The target was the restriction system protein Mrr-like N-terminal domain-containing protein from a Clostridium species, possibly a single domain of it.

Target sequence: MTISSSDIKKIINAYMPRQKWVSITDIQSLVKTHYSLSKEDEMPHTNTRPNNYPLWKHRIQGVLSNLKANGVIQHDIENNEYFLI

Starting antibody Fv, numbered sequentially along each chain: VH: QVQLVQSGAEVKKPGSSVKVSCKASGGTLSNNAISWVRQAPGQGLEWMGGIASILDIINYAQKFQGRVTITADESTSTAYMELSSLRSEDTAVYYCARLGNDEYDPYGDYNVVSGIWGQGTTVTVSS VL: QSALTQPASVSASPGQSITISCTGTSSDSRFFNDVSWYQQHPGKAPKLLIFDVSKRPSGVSHRFSGSKSGNTASLTISGLQAEDEADYYCASLWPGFLMVFGTGTKVTVL

Modelled complex:
Amino acid sequence: MTISSSDIKKIINAYMPRQKWVSITDIQSLVKTHYSLSKEDEMPHTNTRPNNYPLWKHRIQGVLSNLKANGVIQHDIENNEYFLI
Amino acid sequence: QVQLVQSGAEVKKPGSSVKVSCKASGGTLSNNAISWVRQAPGQGLEWMGGIASILDIINYAQKFQGRVTITADESTSTAYMELSSLRSEDTAVYYCARLGNDEYDPYGDYNVVSGIWGQGTTVTVSS
Amino acid sequence: QSALTQPASVSASPGQSITISCTGTSSDSRFFNDVSWYQQHPGKAPKLLIFDVSKRPSGVSHRFSGSKSGNTASLTISGLQAEDEADYYCASLWPGFLMVFGTGTKVTVL
Repeated sequence: MTISSSDIKKIINAYMPRQKWVSITDIQSLVKTHYSLSKEDEMPHTNTRPNNYPLWKHRIQGVLSNLKANGVIQHDIENNEYFLI
Repeated sequence: QVQLVQSGAEVKKPGSSVKVSCKASGGTLSNNAISWVRQAPGQGLEWMGGIASILDIINYAQKFQGRVTITADESTSTAYMELSSLRSEDTAVYYCARLGNDEYDPYGDYNVVSGIWGQGTTVTVSS
Repeated sequence: QSALTQPASVSASPGQSITISCTGTSSDSRFFNDVSWYQQHPGKAPKLLIFDVSKRPSGVSHRFSGSKSGNTASLTISGLQAEDEADYYCASLWPGFLMVFGTGTKVTVL
């Protein structure tokens, strides 16, 4: 069983600090704190970028992109930080 | 493929309220944000507000704060916009739109599908 | 909240290229980052042409392209055709689910 996009959205909704810029590494730490990742989650996703991100990190990027596309969150590309209101 | 189908045209008197519905057909509202946009005759597009149910976010343009209420019923895949204290300048076509939306991919890949608009609902406010 | 500034009208002959500007007033350009462009013909709902500054949805002609520098986004229509005569709106998404439309540009094909 691997972490779902729905699991990640729930964790972000409940625990991501609001009204401030939060780094991708801090978001990843929130997910690890609130979800027991499996060995499958740590394996590279077959359709990922060449840098071979583990499946769980790839799914975090997907959720953040979806939230950005829906106007929920903003991304500072230069510092790789996210802003949730 | 998702379609947004809105309720029919309405004629209203000043001081009354109107509630416009927007039903998602072929999909759900639960992972998507819905915006409400209006356009008065001969005028530009004006964002009124929107709802992003996934994170319990509702926001309204300052101009409409206090007069507009936006809700969603996930069980029927329907969003609603209610505008109160109607005036003649509220005469417009009212659109719902899904303006920056992805489908979930369990492997984290996306197809970004954005810019789905309802057909519009004409609201006429006259005495 | 202020609309994004667009020129009121632009005209050109078939086959020419035009560029429509869209200028925001944000003091922090990190928030002028999710820009979309819409085409609207009379009596019709708007149609998405460009999202996320420069991306085209499936089915939209490669004649449409978008870019951004600082607080100004641009839509370019190359190889102008009669059916491109329409109103064009930019829009920007701000954090907290706040959308702002541009003032609109009427394109006339001469």

None of these binders was made or tested, and all structures and binding effects are computed predictions.

## Candidate 1

Isoleucine went in place of both heavy-chain Leu99 (CDR-H3) and light-chain Phe31 (CDR-L1). The starting design had no reliable placement on the target, so neither old residue had assignable contacts. The pair was predicted to be a wash. The placement stayed uncertain, and both mutations were dropped.

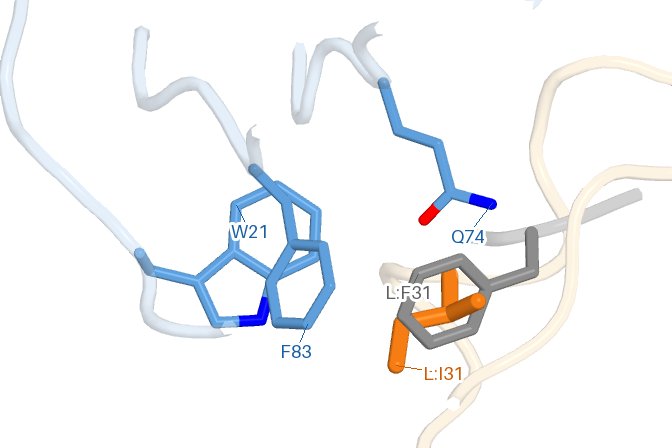
Isoleucine in place of light-chain Phe31 with target Trp21, Gln74 and Phe83 (old side chain gray, new orange, target blue). The close-ups each come from a single predicted structure, whose polar contacts are dashed; only those that persist from model to model count as bonds in the text.

## Candidate 2

Tryptophan went in place of heavy-chain Tyr110 (CDR-H3), which had no dependable contacts. In the prediction, this appeared neutral. The larger ring did not settle the antibody's position and was not kept.

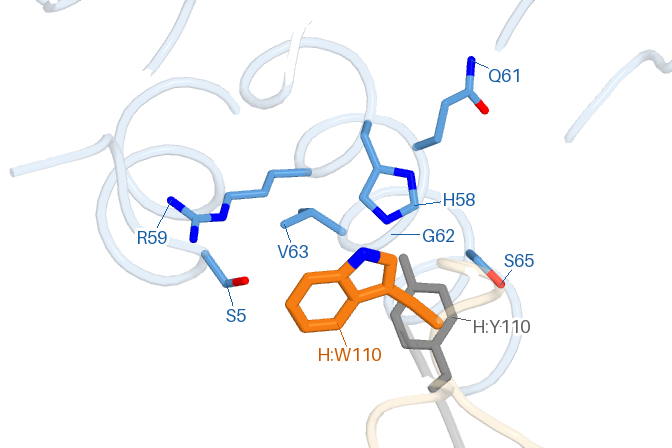
Tryptophan in place of heavy-chain Tyr110, with target residues including His58, Arg59 and Gly62.

## Candidate 3

Asparagine went in place of light-chain Phe97 (CDR-L3), whose partners were unknown. Against the starting design, the variant was predicted to bind about equally well. Trading the ring for a small polar amide left the pose unresolved, so phenylalanine stayed.

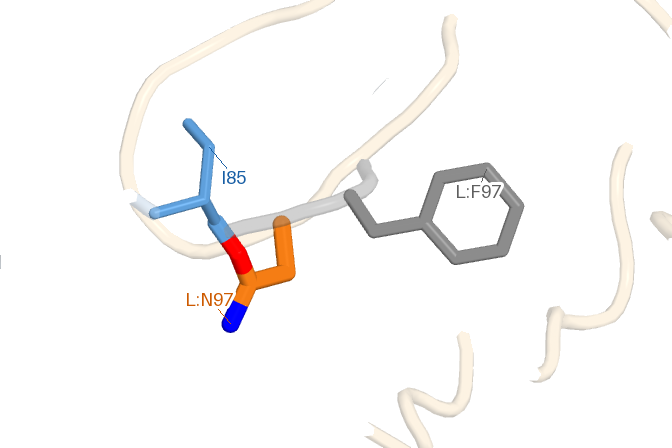
Asparagine in place of light-chain Phe97 with target Ile85, the old binder overlaid on the new pose.

## Candidate 4

Leucine went in place of heavy-chain Asp56 (CDR-H2), and isoleucine in place of heavy-chain Gly108 (CDR-H3). Neither original had a trustworthy contact. Together they were likely a wash in the model. The added hydrophobic surface produced no clear docking site, and both were discarded.

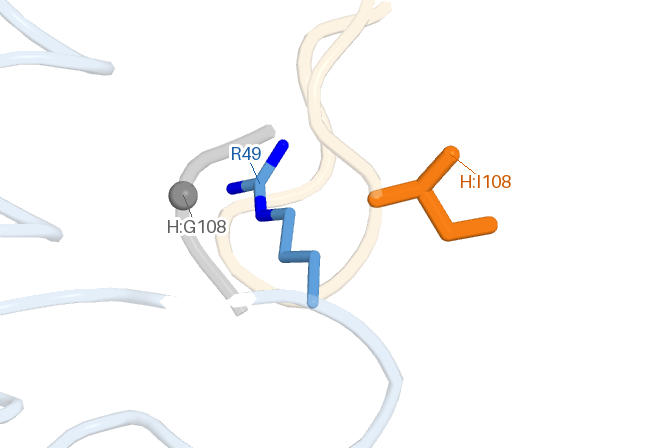
Isoleucine in place of heavy-chain Gly108 with target Arg49, the old binder overlaid on the new pose.

## Candidate 5

Asparagine went in place of heavy-chain Ile54 (CDR-H2), and tyrosine in place of light-chain Leu93 (CDR-L3), both without established partners. Computed binding appeared unchanged. The new side chains could form hydrogen bonds, but no credible interface emerged and neither was kept.

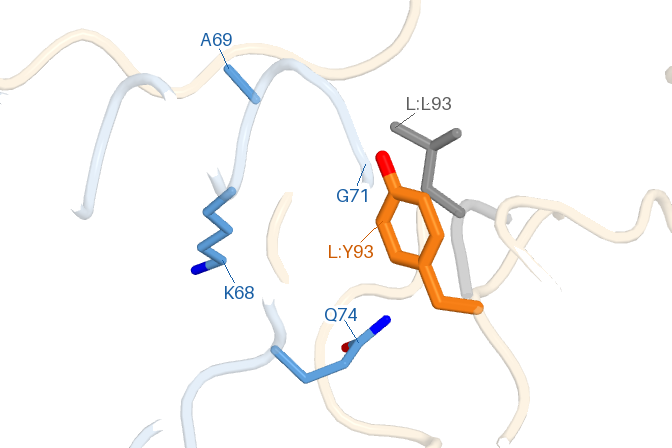
Tyrosine in place of light-chain Leu93, with target Lys68, Ala69, Gly71 and Gln74.

## Candidate 6

Glutamine went in place of heavy-chain Gly108, whose position relative to the target was uncertain. The variant was predicted to be about as good as the starting design. Like the earlier candidate with isoleucine here, it lacked a dependable pose and was set aside.

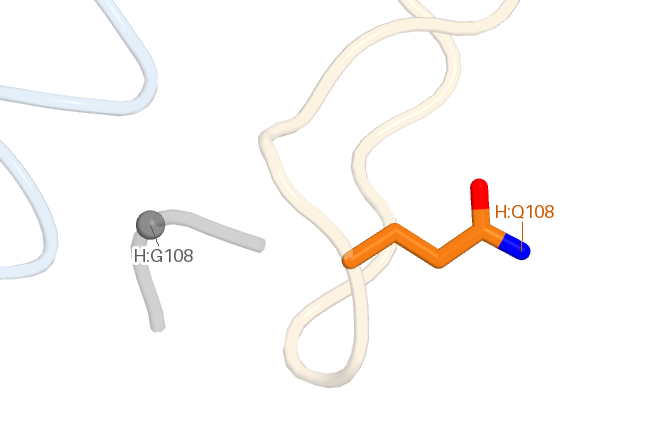
Glutamine in place of heavy-chain Gly108, the old binder overlaid on the new pose, with no target residue near enough to draw.

## Candidate 7

Leucine went in place of heavy-chain Tyr104 (CDR-H3), which had no assignable contacts. This was predicted to make little difference. Losing the ring and hydroxyl did not resolve the docking, and the starting design remained the best design so far.

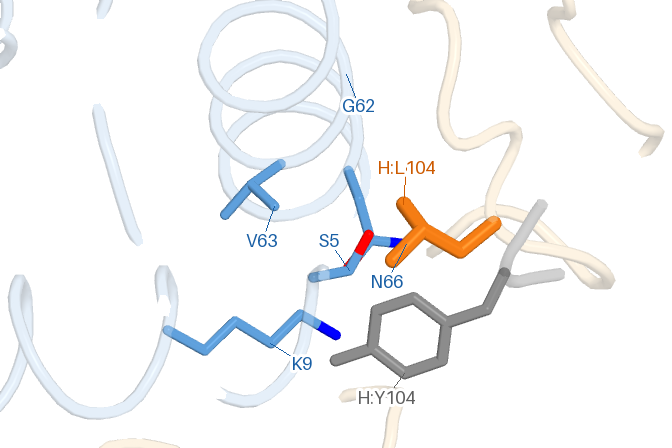
Leucine in place of heavy-chain Tyr104, with target residues including Ser5, Lys9 and Asn66.

## Candidate 8

Serine went in place of heavy-chain Val112 (CDR-H3), and methionine in place of light-chain Phe97. Neither old residue had reliable contacts. The pair appeared to boost predicted binding, and both were carried forward.

The antibody now had a defined pose. Light-chain Met97 packed against target Gly71 and Val72 and formed a backbone-to-backbone hydrogen bond with that glycine. A flexible, nonpolar side chain may have let the two backbones approach. Heavy-chain Ser112 made no consistent contact but could have reshaped its loop, so neither mutation could be credited alone.

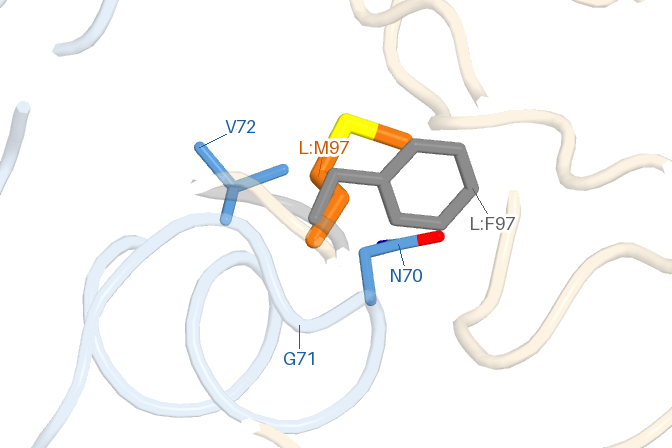
Methionine in place of light-chain Phe97, with target Asn70, Gly71 and Val72.

## Candidate 9

Arginine went in place of heavy-chain Leu55 (CDR-H2), which rested against target Ile12, Asn13, Leu67 and Val72. Versus the best design so far, the variant was predicted to be the weaker binder. The defined pose disappeared, probably because a long, charged side chain suited this mostly hydrophobic patch poorly. Leucine stayed.

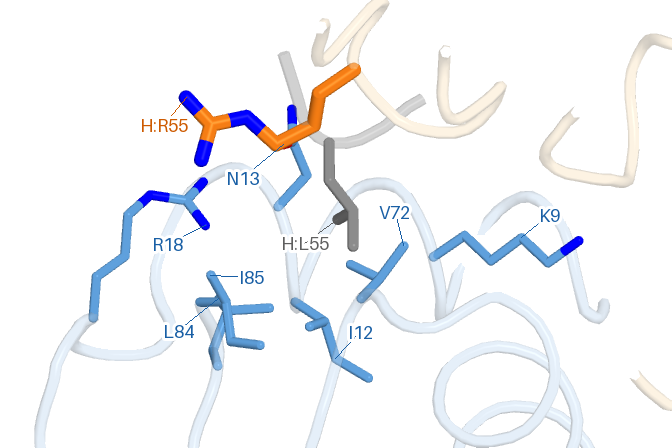
Arginine in place of heavy-chain Leu55, with target residues including Ile12, Asn13 and Val72.

## Candidate 10

Phenylalanine went in place of heavy-chain Tyr107 (CDR-H3), which lay against target His45 and Arg49. This was likely a wash for predicted binding and was not kept. The ring still met target His45, but target Arg49 lost both that packing and its salt bridge with heavy-chain Asp109. The hydroxyl and those contacts therefore seemed dispensable.

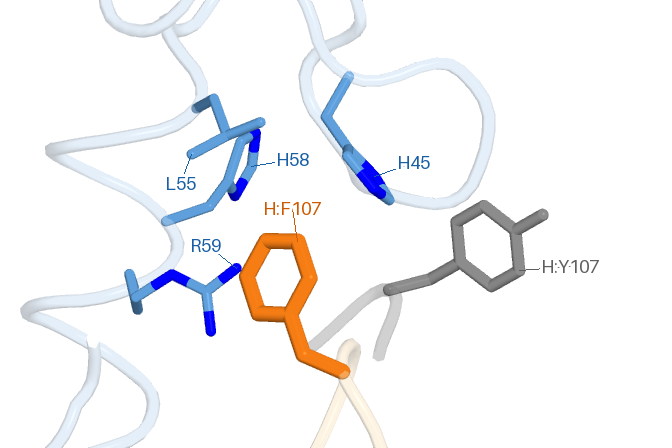
Phenylalanine in place of heavy-chain Tyr107 with target His45, Leu55, His58 and Arg59, the old binder overlaid on the new pose.

## Candidate 11

Aspartate went in place of heavy-chain Tyr110, which grazed target Ser65. Glutamate went in place of light-chain Asp52 (CDR-L2), which formed a salt bridge with target Lys68. The pair appeared neutral in the model and was dropped.

Heavy-chain Asp110 also only brushed the serine, while the longer light-chain Glu52 kept the salt bridge and added packing against the lysine. Heavy-chain Ala52 gained contact with target Val72. Lost were heavy-chain Ile54's backbone hydrogen bond to target Asn13, heavy-chain Asp109's salt bridge with target Arg49, and light-chain Leu93's packing against target Gly71. The gains and losses may have cancelled.

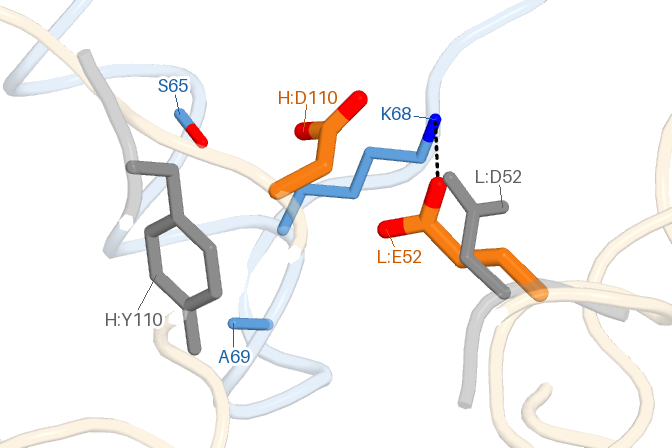
Glutamate in place of light-chain Asp52 and aspartate in place of heavy-chain Tyr110, with target Ser65, Lys68 and Ala69.

## Candidate 12

Glycine went in place of heavy-chain Tyr110, still in only slight contact with target Ser65. The variant was predicted to match the best design so far and was not kept. Glycine made no lasting contact, and heavy-chain Asp109 again lost its salt bridge with target Arg49. The tyrosine ring apparently contributed little at this stage.

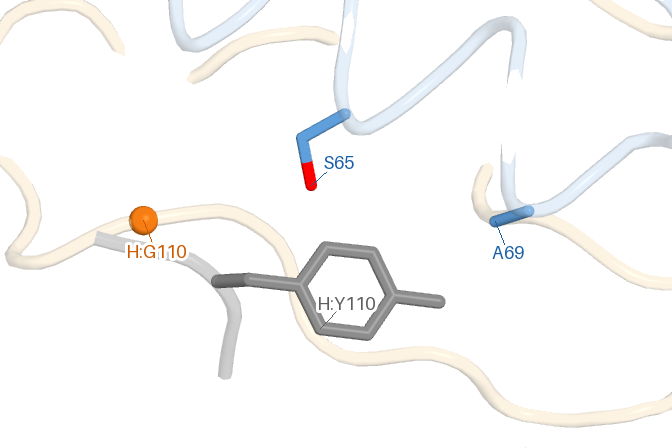
Glycine in place of heavy-chain Tyr110, with target Ser65 and Ala69.

## Candidate 13

Arginine went in place of heavy-chain Leu99, which just reached target Ala69 and Asn70. The mutation was a predicted improvement and was carried forward.

Arginine hydrogen-bonded to the backbone of target Ala69, near the end of a helix. Carbonyls there often lack partners, which probably suited a long, positively charged donor, whereas leucine and isoleucine side chains cannot donate. Heavy-chain Asn31 gained a hydrogen bond to target Lys9 and a backbone one to target Asn70. Heavy-chain Leu55 reached target Leu84, although heavy-chain Ile54 lost its bond to target Asn13.

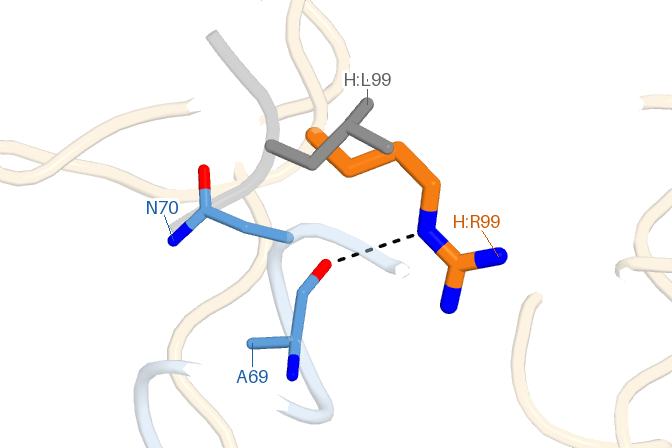
Arginine in place of heavy-chain Leu99, with target Ala69 and Asn70.

## Candidate 14

Tyrosine went in place of heavy-chain Leu55, then nestled against target Asn13, Leu67 and Leu84. Serine went in place of heavy-chain Tyr107, which touched target His45 and target Leu55. The pair appeared to compromise predicted binding severely and was discarded.

Heavy-chain Tyr55 lay against target Lys9, Leu67 and Val72, while heavy-chain Ser107 held no steady contact. Heavy-chain Asn31 lost its backbone bond to target Asn70, and light-chain Met97 came off target Val72. Crowding at the hydrophobic patch, loss of the CDR-H3 ring, or both could have been responsible.

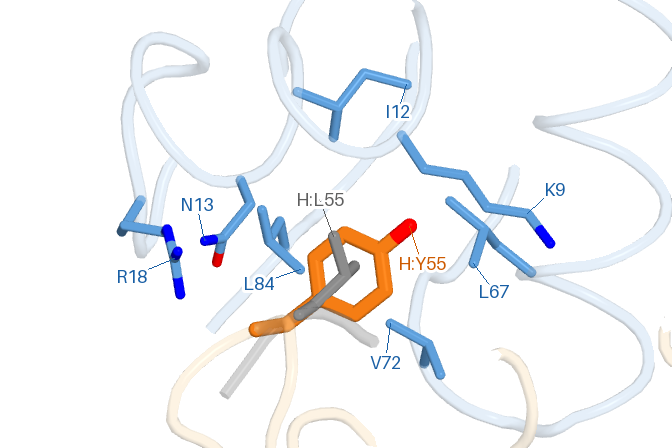
Tyrosine in place of heavy-chain Leu55, with target residues including Lys9, Leu67 and Val72.

## Candidate 15

Glycine went in place of heavy-chain Asn111 (CDR-H3), which skimmed target Ser65. Versus the best design so far, the variant was predicted to be the stronger binder, and it was kept.

Glycine itself had no regular partner, but hydrogen bonds appeared from heavy-chain Asn101 to target Asn66 and from heavy-chain Asp109 to target His58. Its backbone freedom may have let the loop settle along that helix.

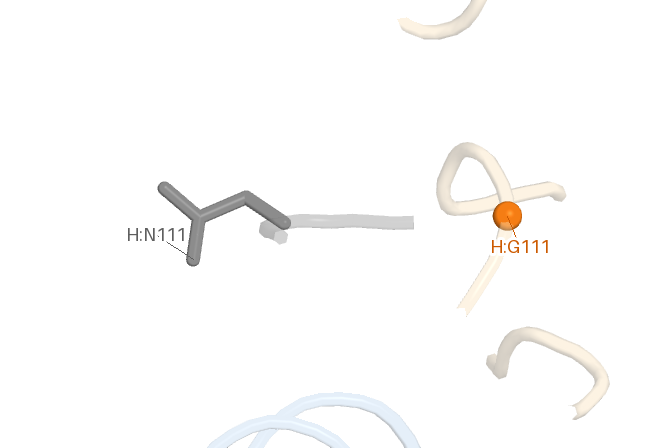
Glycine in place of heavy-chain Asn111, the old binder overlaid on the new pose, with no target residue near enough to draw.

## Candidate 16

Proline went in place of heavy-chain Asp56, which hydrogen-bonded to target Asn13. This was a predicted setback and was dropped.

Proline made no stable contact. Heavy-chain Asn32 lost its packing against target Asn70, heavy-chain Arg99 its backbone bond to the same residue, and heavy-chain Asp109 its bond to target His58. New backbone hydrogen bonds, from light-chain Leu93 to target Gln74 and from light-chain Gly96 to target Gly71 and Val72, did not compensate. Removing a polar partner and stiffening CDR-H2 may have shifted the whole antibody.

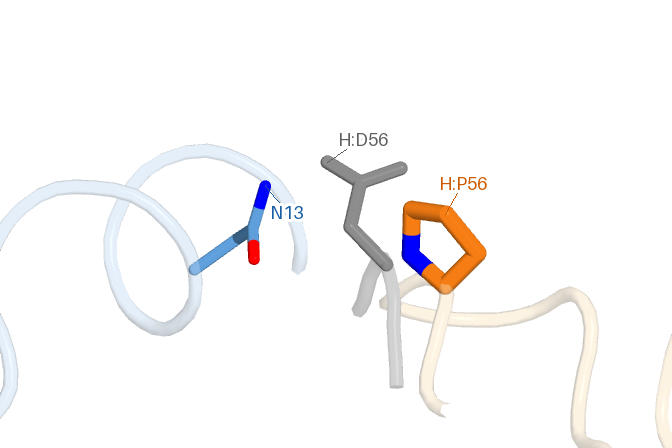
Proline in place of heavy-chain Asp56, with target Asn13.

## The final design

Candidate 15 was the best overall, carrying heavy-chain Arg99, Gly111 and Ser112 and light-chain Met97. It was predicted to bind far better than the starting design, with moderate confidence in its interface.

Final sequence: VH: QVQLVQSGAEVKKPGSSVKVSCKASGGTLSNNAISWVRQAPGQGLEWMGGIASILDIINYAQKFQGRVTITADESTSTAYMELSSLRSEDTAVYYCARRGNDEYDPYGDYGSVSGIWGQGTTVTVSS VL: QSALTQPASVSASPGQSITISCTGTSSDSRFFNDVSWYQQHPGKAPKLLIFDVSKRPSGVSHRFSGSKSGNTASLTISGLQAEDEADYYCASLWPGMLMVFGTGTKVTVL

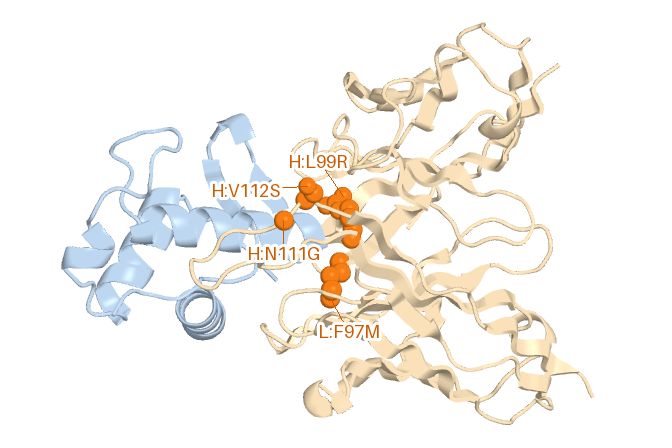
The final complex, target pale blue and binder pale orange, with side chains that differ from the start as orange spheres.

## What the target wanted

The predictions favored a binder that gripped target Lys68 through Val72, largely by its backbone. That meant a long hydrogen-bond donor at heavy-chain 99, methionine at light-chain 97 (introduced only together with heavy-chain Ser112), and heavy-chain Asn31, Asn32 and Ala33 around target Asn70. An acid at light-chain 52, either aspartate or glutamate, paired with target Lys68.

The models also favored leucine at heavy-chain 55 against target Leu67 and Leu84, with heavy-chain Asp56 bonding to target Asn13. In CDR-H3 they favored glycine at 111, with heavy-chain Asn101 and Asp109 bonding to target Asn66 and His58, and they tolerated either tyrosine or phenylalanine at 107. Light-chain Arg30 formed salt bridges with target Asp76 and Glu81, and light-chain Phe31 packed against target Trp21 and Phe83, though neither was varied once a pose had emerged.

The predictions argued against arginine at heavy-chain 55, proline at heavy-chain 56, and the combination of heavy-chain Tyr55 with Ser107.